# Mutating a minibinder against an Rv2179c-like exoribonuclease domain

A phenylalanine, next to a tryptophan on a short helix, stands out from the largely acidic site considered here. The target is a 3'-5' exoribonuclease Rv2179c-like domain-containing protein, possibly just one domain of it, and the binder is an 82-residue helical minibinder. All structures and outcomes are computed, and none has been tested experimentally.

Target: MTDRVMLDIETLGLDPGATIVALAAVRFDADGVGDTFQRSISMTSCQRAGLTIDAETLDWWLAQDELAKEQLSGGDRLADVLEDFAEWYGDADEIWANSPSFDCDILSAAYDAVGLDEPWDFWNERDFRTLSSFEAAPEPEQAGVEHDALDDAVHQAEIAAETLRRLGEPEVKA

Starting binder: MSYEELLELAEEFYRIFRRWVASGARGRAYSDELRARSVRTLAERKPLSAEELRRMVEEEPGNALLVARYVRSQAREVEAAR

Backbone model:
């Protein structure tokens, strides 16, 4: 049974080196979704580590509703969150994102900024965008909670689990 | 390569990566398709020389982070095997 993690982050920039304000992840396999991880990250701790804030991205956040903007306030120290994520990640086989060039690269840059190693190997990265483009993928549901990283990760994991199950169906004996 | 040489090589690529980010990674310079190809090349686990790794980054500066991560993983393997 492949142990998979779906990652979703919220950031104040679009490129590696950006400040991360929310880190969410959920375990999943062919049977569905399991254990979750969700933390808010202090912008101050990110800047202290050398991560940056992109003004255009911040302007975009300022235009969002109050629920979405709650992800920007408070949060824990970046290094503590990254250590806890590595412990939670454990021995997972795959890390999934929409897409690795955003979520995985930005998160990896944050690990580098605090002098830690990310807990996954890059060859185990998987692209949800690619998987969800297949005809086998179920149609997405209407958005419920905007820009809540955990809700997004769970929704993506549900789609991914179902799509992989559909694509992996055994050939019939006929 | 020795553990010390691998650490120096990884830092070289991290420095290139930080410079590339600071320059404002532009437009379509580093696509998901190019990234995926680079992941496959590095994941084949065949020996890659420092010269081959530098060429991957010189030809495509967006590769710098992946190559740095590859070199760091090699350093961990050498350290664990000593």
């Amino acid at each position: 049974m492949t142990d998979r993690v779906m990652l979703d982050i919220e950031t104040l920039g679009l490129d590696p080196g950006a400040t991360i304000v929310a880190l969410a992840a959920v375990r999943f396999d062919a049977d569905g979704v399991g254990d979750t991880f969700q933390r808010s990250i202090s912008m101050t701790s990110c800047q202290r580590a050398g991560l940056t804030i992109d003004a255009e991205t911040l302007d975009w956040w300022l235009a969002q509703d109050e629920l979405a903007k709650e992800q920007l306030s408070g949060g824990d120290r970046l290094a503590d969150v990254l250590e806890d994520f590595a412990e939670w990640y454990g021995d997972a086989d795959e890390i999934w994102a929409n897409s690795p060039s955003f979520d995985c690269d930005i998160l990896s840059a944050a690990y580098d900024a605090v002098g830690l190693d990310e807990p996954w190997d890059f060859w185990n990265e998987r692209d949800f965008r690619t998987l969800s483009s297949f005809e086998a993928a179920p149609e997405p549901e209407q958005a419920g909670v905007e820009h809540d990283a955990l809700d997004d990760a769970v929704h993506q994991a549900e789609i991914a689990a179902e799509t992989l199950r559909r694509l992996g169906e055994p050939e019939v004996k006929a | 390569m020795s553990y010390e040489e691998l650490l120096e090589l990884a830092e070289e690529f991290y420095r290139i990566f930080r410079r590339w980010v600071a320059s404002g990674a532009r437009g379509r310079a580093y696509s998901d398709e190019l990234r995926a190809r680079s992941v496959r090349t590095l994941a084949e686990r065949k020996p890659l020389s420092a010269e081959e790794l530098r060429r991957m980054v010189e030809e495509e500066p967006g590769n710098a982070l992946l190559v740095a991560r590859y070199v760091r993983s090699q350093a961990r393997e050498v350290e664990a095997a000593r």

Initially, the binder's helices 2 and 4 meet the target's Phe122 and surrounding carboxylates, while helix 1 reaches its Pro16 and Asp112. Each variant mutates the running best, beginning with the starting binder, and is compared with it.

## 1. L65F

The binder's Leu65, in helix 4, rests against the target's Asp105. L65F is a better predicted binder and becomes the running best. Phenylalanine keeps that contact and reaches the target's Pro16 and Ala109, suggesting that the ring covers nonpolar surface beyond leucine's reach. The pose also shifts, rearranging salt bridges to the target's Asp112 and Asp117.

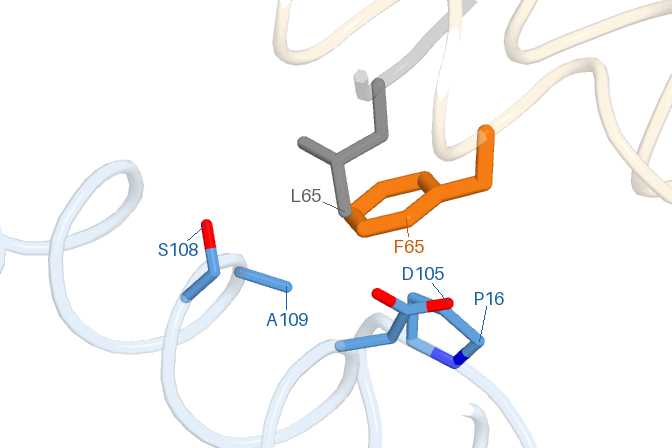
L65F beside target Pro16, Asp105, Ser108 and Ala109, with the old side chain gray, the new orange and target residues blue. These views use one predicted model apiece and draw its polar contacts as dashes; only those that persist from model to model count as bonds in the text.

## 2. D32E

In helix 2, the binder's Asp32 hydrogen-bonds to the target's Ser99 and Ser101, close to the like charge of its Asp127. D32E yields a better predicted binder and is kept. Glutamate still lies near Asp127 but bonds to both the side chain and backbone of Ser101, a fit its extra length probably allows.

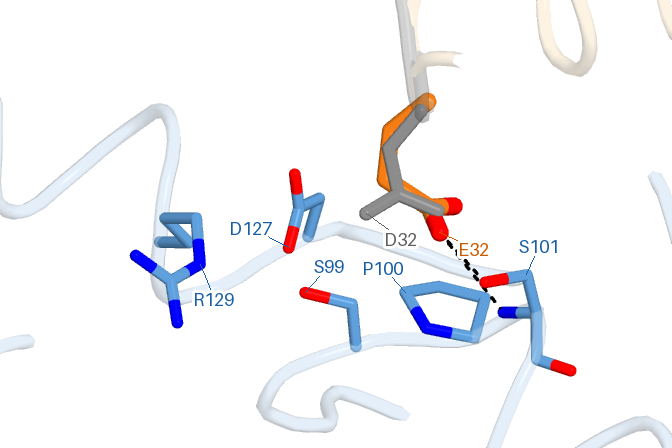
D32E near target Ser99, Ser101 and Asp127.

## 3. V21I

The binder's Val21, in helix 1, touches the target's Asp15. V21I is an equally good predicted binder, or nearly so, and is not retained. Isoleucine makes the same contact, its added carbon apparently finding no new partner.

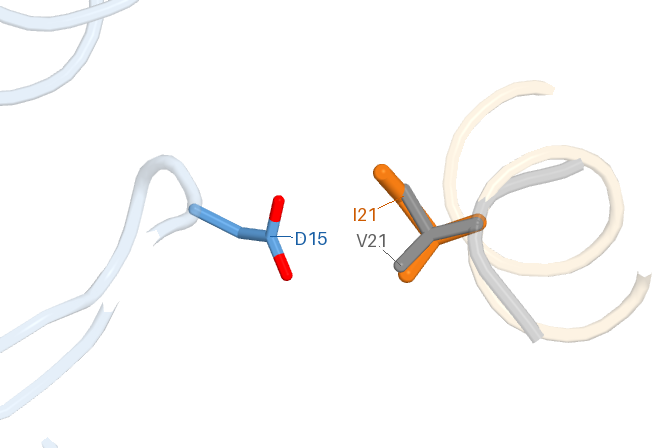
V21I beside target Asp15.

## 4. R35Q/V39I/R76K

The binder's Arg35 lies against the target's Pro100 and Ser101 and forms salt bridges with Asp105 and Glu125. Binder Val39 contacts target Phe122 and Trp123, and binder Arg76 pairs with target Asp117. R35Q/V39I/R76K is a far poorer predicted binder and is dropped. It cannot be placed reliably on the target. Losing the charge at 35 is a plausible cause, although the mutations are not separated.

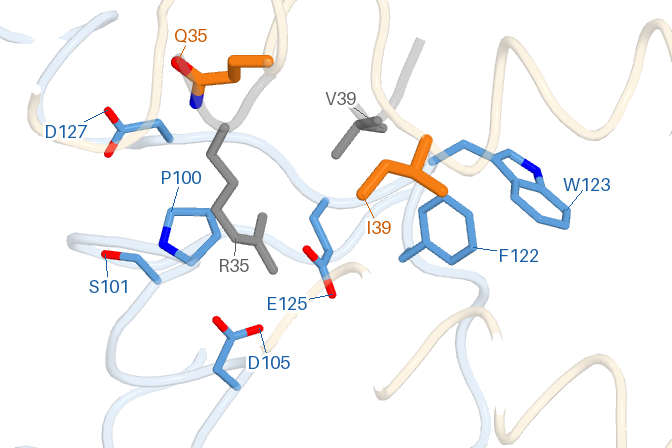
R35Q and V39I laid onto the earlier pose, near target Asp105, Phe122, Trp123 and Glu125.

## 5. L42I

The binder's Leu42, in helix 2, leans on the target's Phe122. With L42I, the design is a better predicted binder and takes over as the running best. Isoleucine holds the same partner, while binder Lys46 gains contact with target Trp123. The branched side chain may seat this end of the helix more snugly.

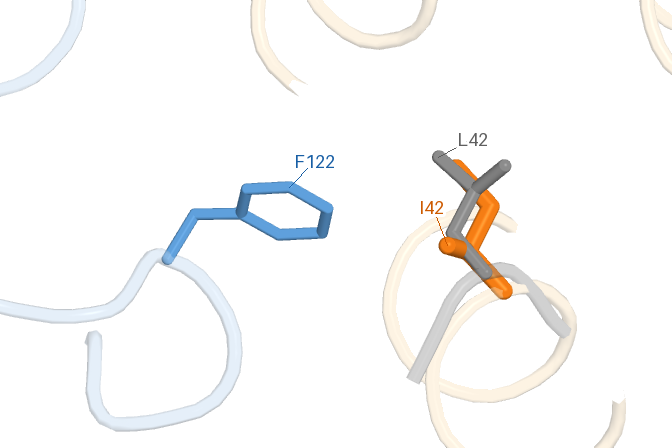
L42I against target Phe122.

## 6. L66Q

From helix 4, the binder's Leu66 also meets the target's Phe122. L66Q makes a much poorer predicted binder and is discarded. Glutamine hydrogen-bonds to target Asp105 instead, the pose shifts, and binder Glu32 loses its backbone bond to target Ser101. The new polar contact seems a poor exchange for hydrophobic packing on the ring.

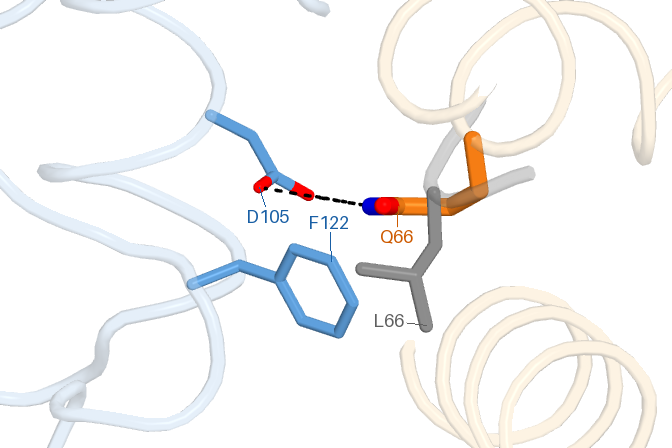
L66Q near target Asp105 and Phe122.

## 7. E32S/E51P/F65A

The binder's Glu32 bonds to the target's Ser101, and its Phe65 covers target Pro16, Asp105 and Ala109. Binder Glu51, in helix 3, has no regular partner. E32S/E51P/F65A is a poorer predicted binder, so the running best stands. Serine only grazes Ser101, and neither alanine nor proline holds a contact. Shortening two interface residues probably matters, though proline could also disturb its helix.

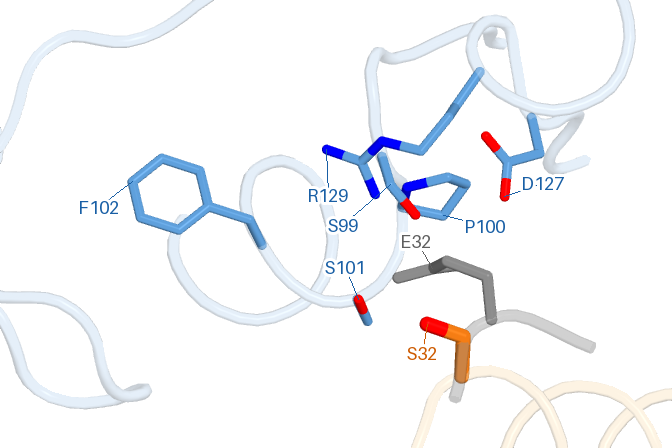
E32S near target Ser99, Ser101 and Asp127.

## 8. V21A/R26V/I42Y

The binder's Val21 touches the target's Asp15, with which the binder's loop residue Arg26 forms a salt bridge; its Ile42 contacts target Phe122. V21A/R26V/I42Y proves a far poorer predicted binder and is set aside. No dependable pose emerges. The missing charge and crowding by tyrosine are both possible explanations.

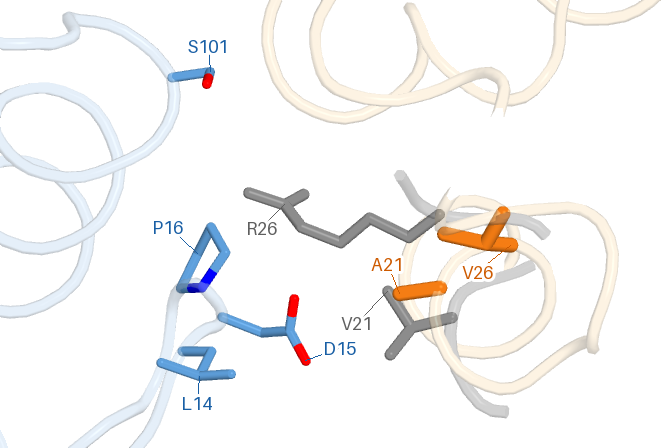
R26V and V21A laid onto the earlier pose, near target Leu14, Asp15 and Pro16.

## 9. L34A

The binder's Leu34, in helix 2, makes no lasting contact with the target. L34A is neither a better nor a poorer predicted binder and is not adopted. Alanine likewise has no partner, consistent with a position outside the interface.

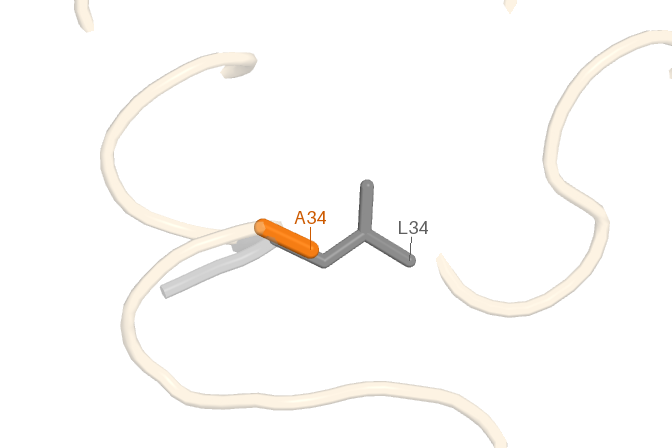
L34A, with no target residue close enough to draw.

## 10. R35F

The binder's Arg35 spans the target's Pro100 and Ser101 to pair with Asp105 and Glu125. R35F is a much poorer predicted binder and is not kept. Its placement is uncertain, probably because an aromatic ring cannot offset the two carboxylates.

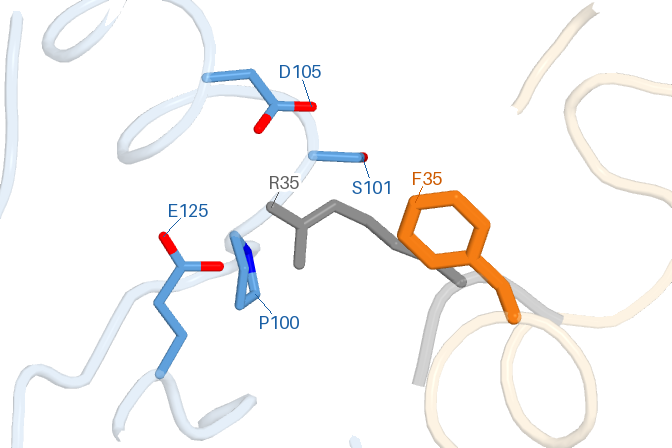
R35F laid onto the earlier pose, near target Pro100, Ser101, Asp105 and Glu125.

## 11. R28E/I42L/P61G

The binder's Ile42 contacts the target's Phe122, whereas its Arg28, in a loop, and Pro61, in helix 4, lack steady partners. R28E/I42L/P61G gives a far poorer predicted binder and is abandoned. Leucine still touches Phe122, but binder Leu66 no longer does. Reversing L42I probably contributes, yet the contacts do not fully explain so large a decline.

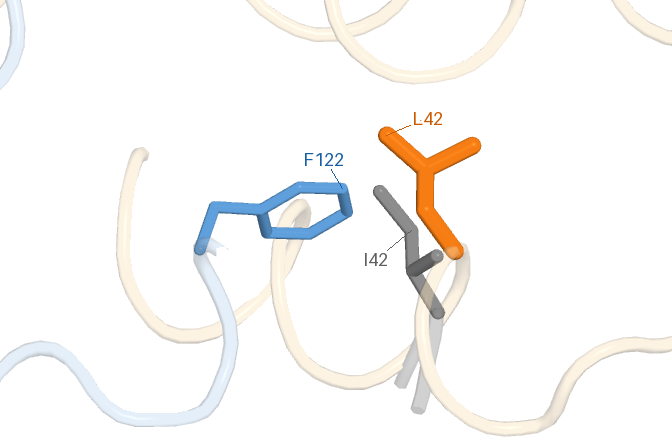
I42L against target Phe122.

## 12. R35L

R35L replaces the binder arginine that pairs with the target's Asp105 and Glu125. The result is a far poorer predicted binder, leaving the running best unchanged. The model finds no convincing pose. Leucine, like phenylalanine, is uncharged, which suggests that nonpolar bulk cannot substitute for these salt bridges.

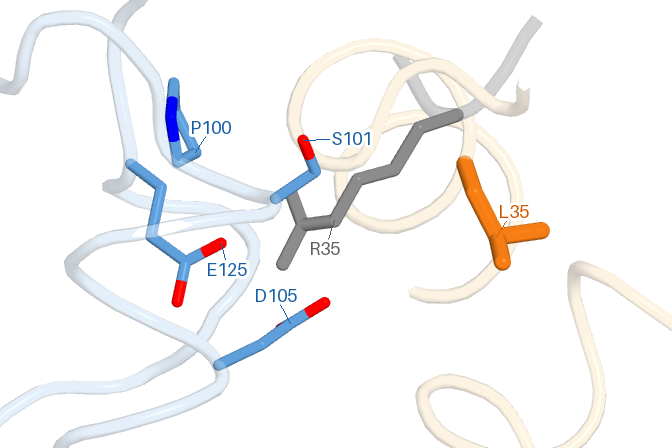
R35L laid onto the earlier pose, near target Pro100, Ser101, Asp105 and Glu125.

## 13. F17W/E32Y/R72P

The binder's Phe17 rests on target Pro16, its Glu32 bonds to target Ser101, and its Arg72 pairs with target Asp112. F17W/E32Y/R72P is a much poorer predicted binder and is rejected. No reliable complex is modelled. Proline removes a charge and may break helix 4, but either enlarged side chain could also interfere.

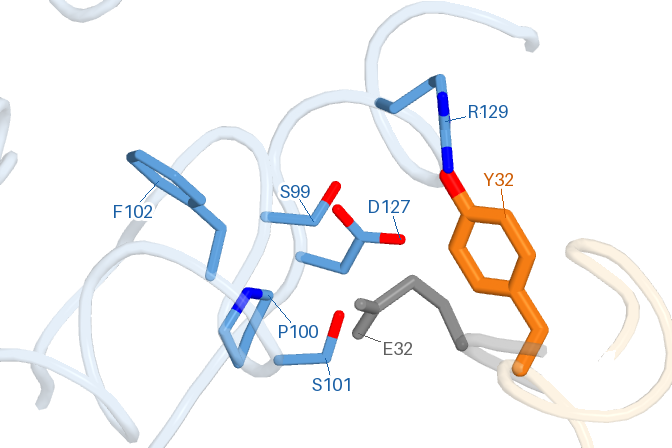
E32Y laid onto the earlier pose, near target Ser99, Ser101 and Asp127.

## 14. R72Q

In helix 4, the binder's Arg72 lies against the target's Asp112 and forms a salt bridge with it. R72Q leaves a far poorer predicted binder and is dropped. Glutamine still hydrogen-bonds to Asp112, so the position appears to need arginine's charge or reach as well as a donor.

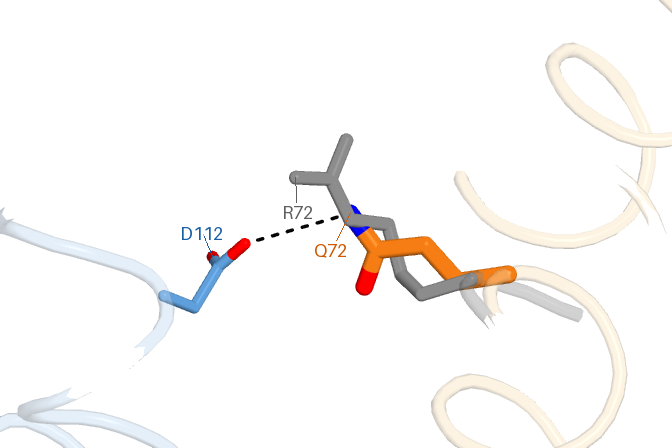
R72Q beside target Asp112.

## 15. L66K

L66K puts lysine in place of the binder leucine that contacts the target's Phe122. This variant is a much poorer predicted binder and is not carried forward. It has no well-defined pose, despite the target carboxylates nearby. Together with L66Q, this suggests that the position needs a hydrophobic side chain.

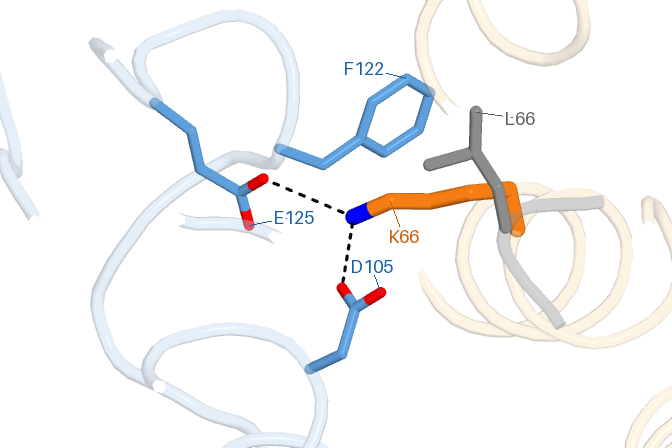
L66K laid onto the earlier pose, near target Asp105, Phe122 and Glu125.

## 16. Y14R/V39A/R45K

The binder's Tyr14, in helix 1, just brushes target Asp112, its Val39 contacts target Phe122 and Trp123, and its Arg45 has no consistent partner. Y14R/V39A/R45K is a better predicted binder and becomes the running best. Arg14 forms a salt bridge with Asp112, Ala39 keeps both aromatic contacts, and Lys45 remains unengaged. Binder Glu32 also escapes its close approach to target Asp127. The added salt bridge may help, but no mutation is isolated.

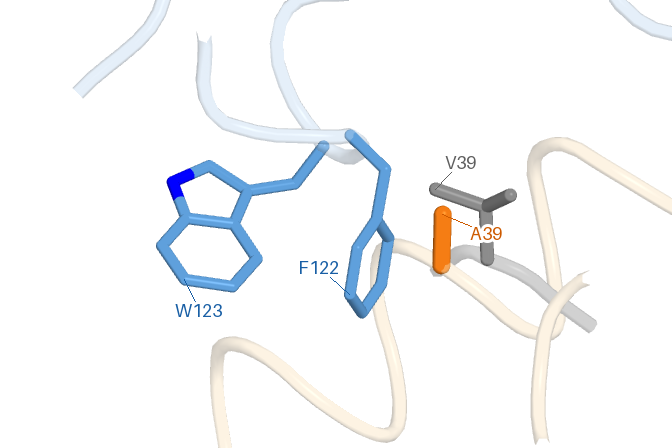
V39A beside target Phe122 and Trp123.

## 17. A43F/F65D/R69Y

The binder's Ala43 touches target Trp123, and its Phe65 covers target Pro16 and Asp105. Binder Arg69 pairs with target Asp105, Glu118 and Glu125 and hydrogen-bonds to Ser108. A43F/F65D/R69Y comes out as a far poorer predicted binder and is discarded. Its position on the target is unresolved. Removing a cation and adding an anion near Asp105 probably hurts, though bulk at 43 may too.

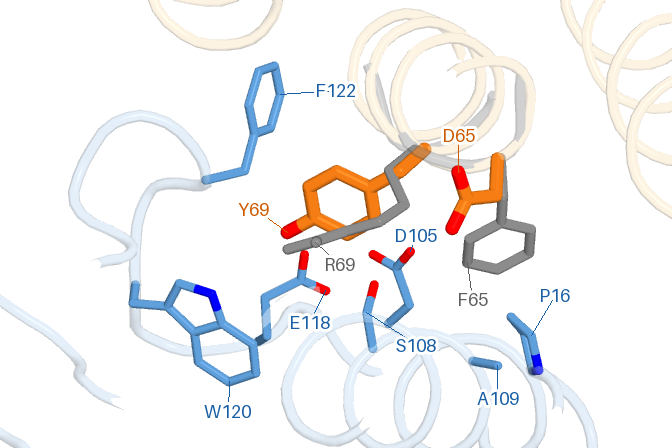
R69Y and F65D laid onto the earlier pose, near target Pro16, Asp105, Ser108 and Glu118.

## 18. A39W

The binder's Ala39 sits against the target's Phe122 and Trp123. A39W is a much poorer predicted binder and is not retained. Tryptophan contacts only Phe122, and the pose shifts, costing binder Glu32 its backbone bond to target Ser101 despite new salt bridges from helix 1. The ring is probably too large for a space that accepts alanine or valine.

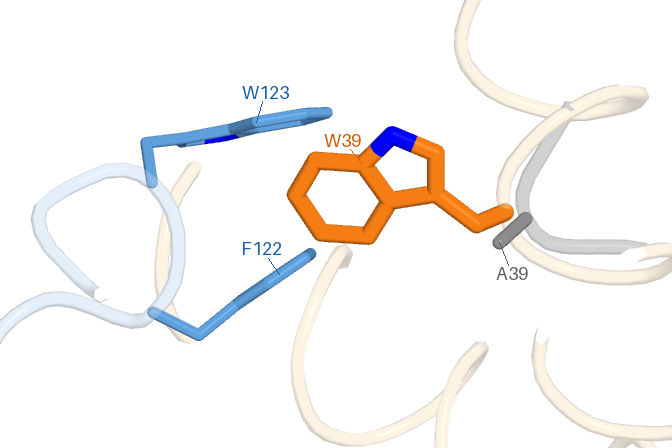
A39W near target Phe122 and Trp123, with the old binder laid onto the new pose.

## What the target asks of a binder

The best design overall is variant 16, carrying Y14R/D32E/V39A/L42I/R45K/L65F. It is a far better predicted binder than the start, with a confidently modelled interface.

Final binder: MSYEELLELAEEFRRIFRRWVASGARGRAYSEELRARSARTIAEKKPLSAEELRRMVEEEPGNAFLVARYVRSQAREVEAAR

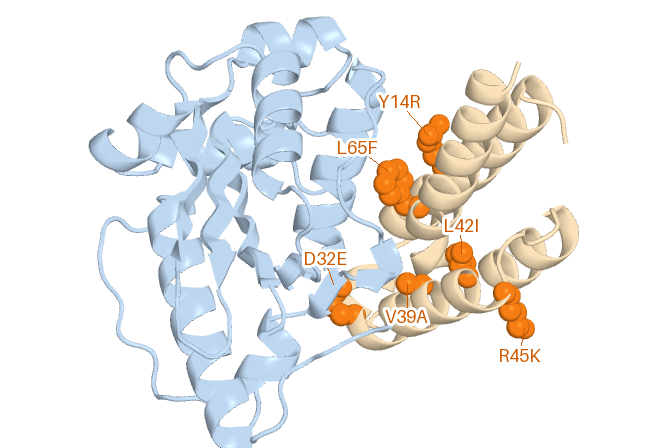
The final complex, with the target pale blue, the binder pale orange and side chains that differ from the start as orange spheres.

The predictions favor close hydrophobic packing around the target's Phe122 and Trp123: leucine at binder position 66, isoleucine at 42 and a small residue at 39. They also favor the binder's Phe65 against target Pro16, and its Glu32 reaching the backbone of target Ser101.

The target's carboxylates call for arginines. The evidence is most direct for binder Arg35, facing Asp105 and Glu125, and binder Arg72, facing Asp112. The binder's arginines at 14, 26, 69 and 76 also form modelled salt bridges, but are varied only alongside other mutations.

The changes to avoid, on these predictions, are uncharged replacements at binder positions 35 and 72, polar or charged residues at 66, and a large ring at 39.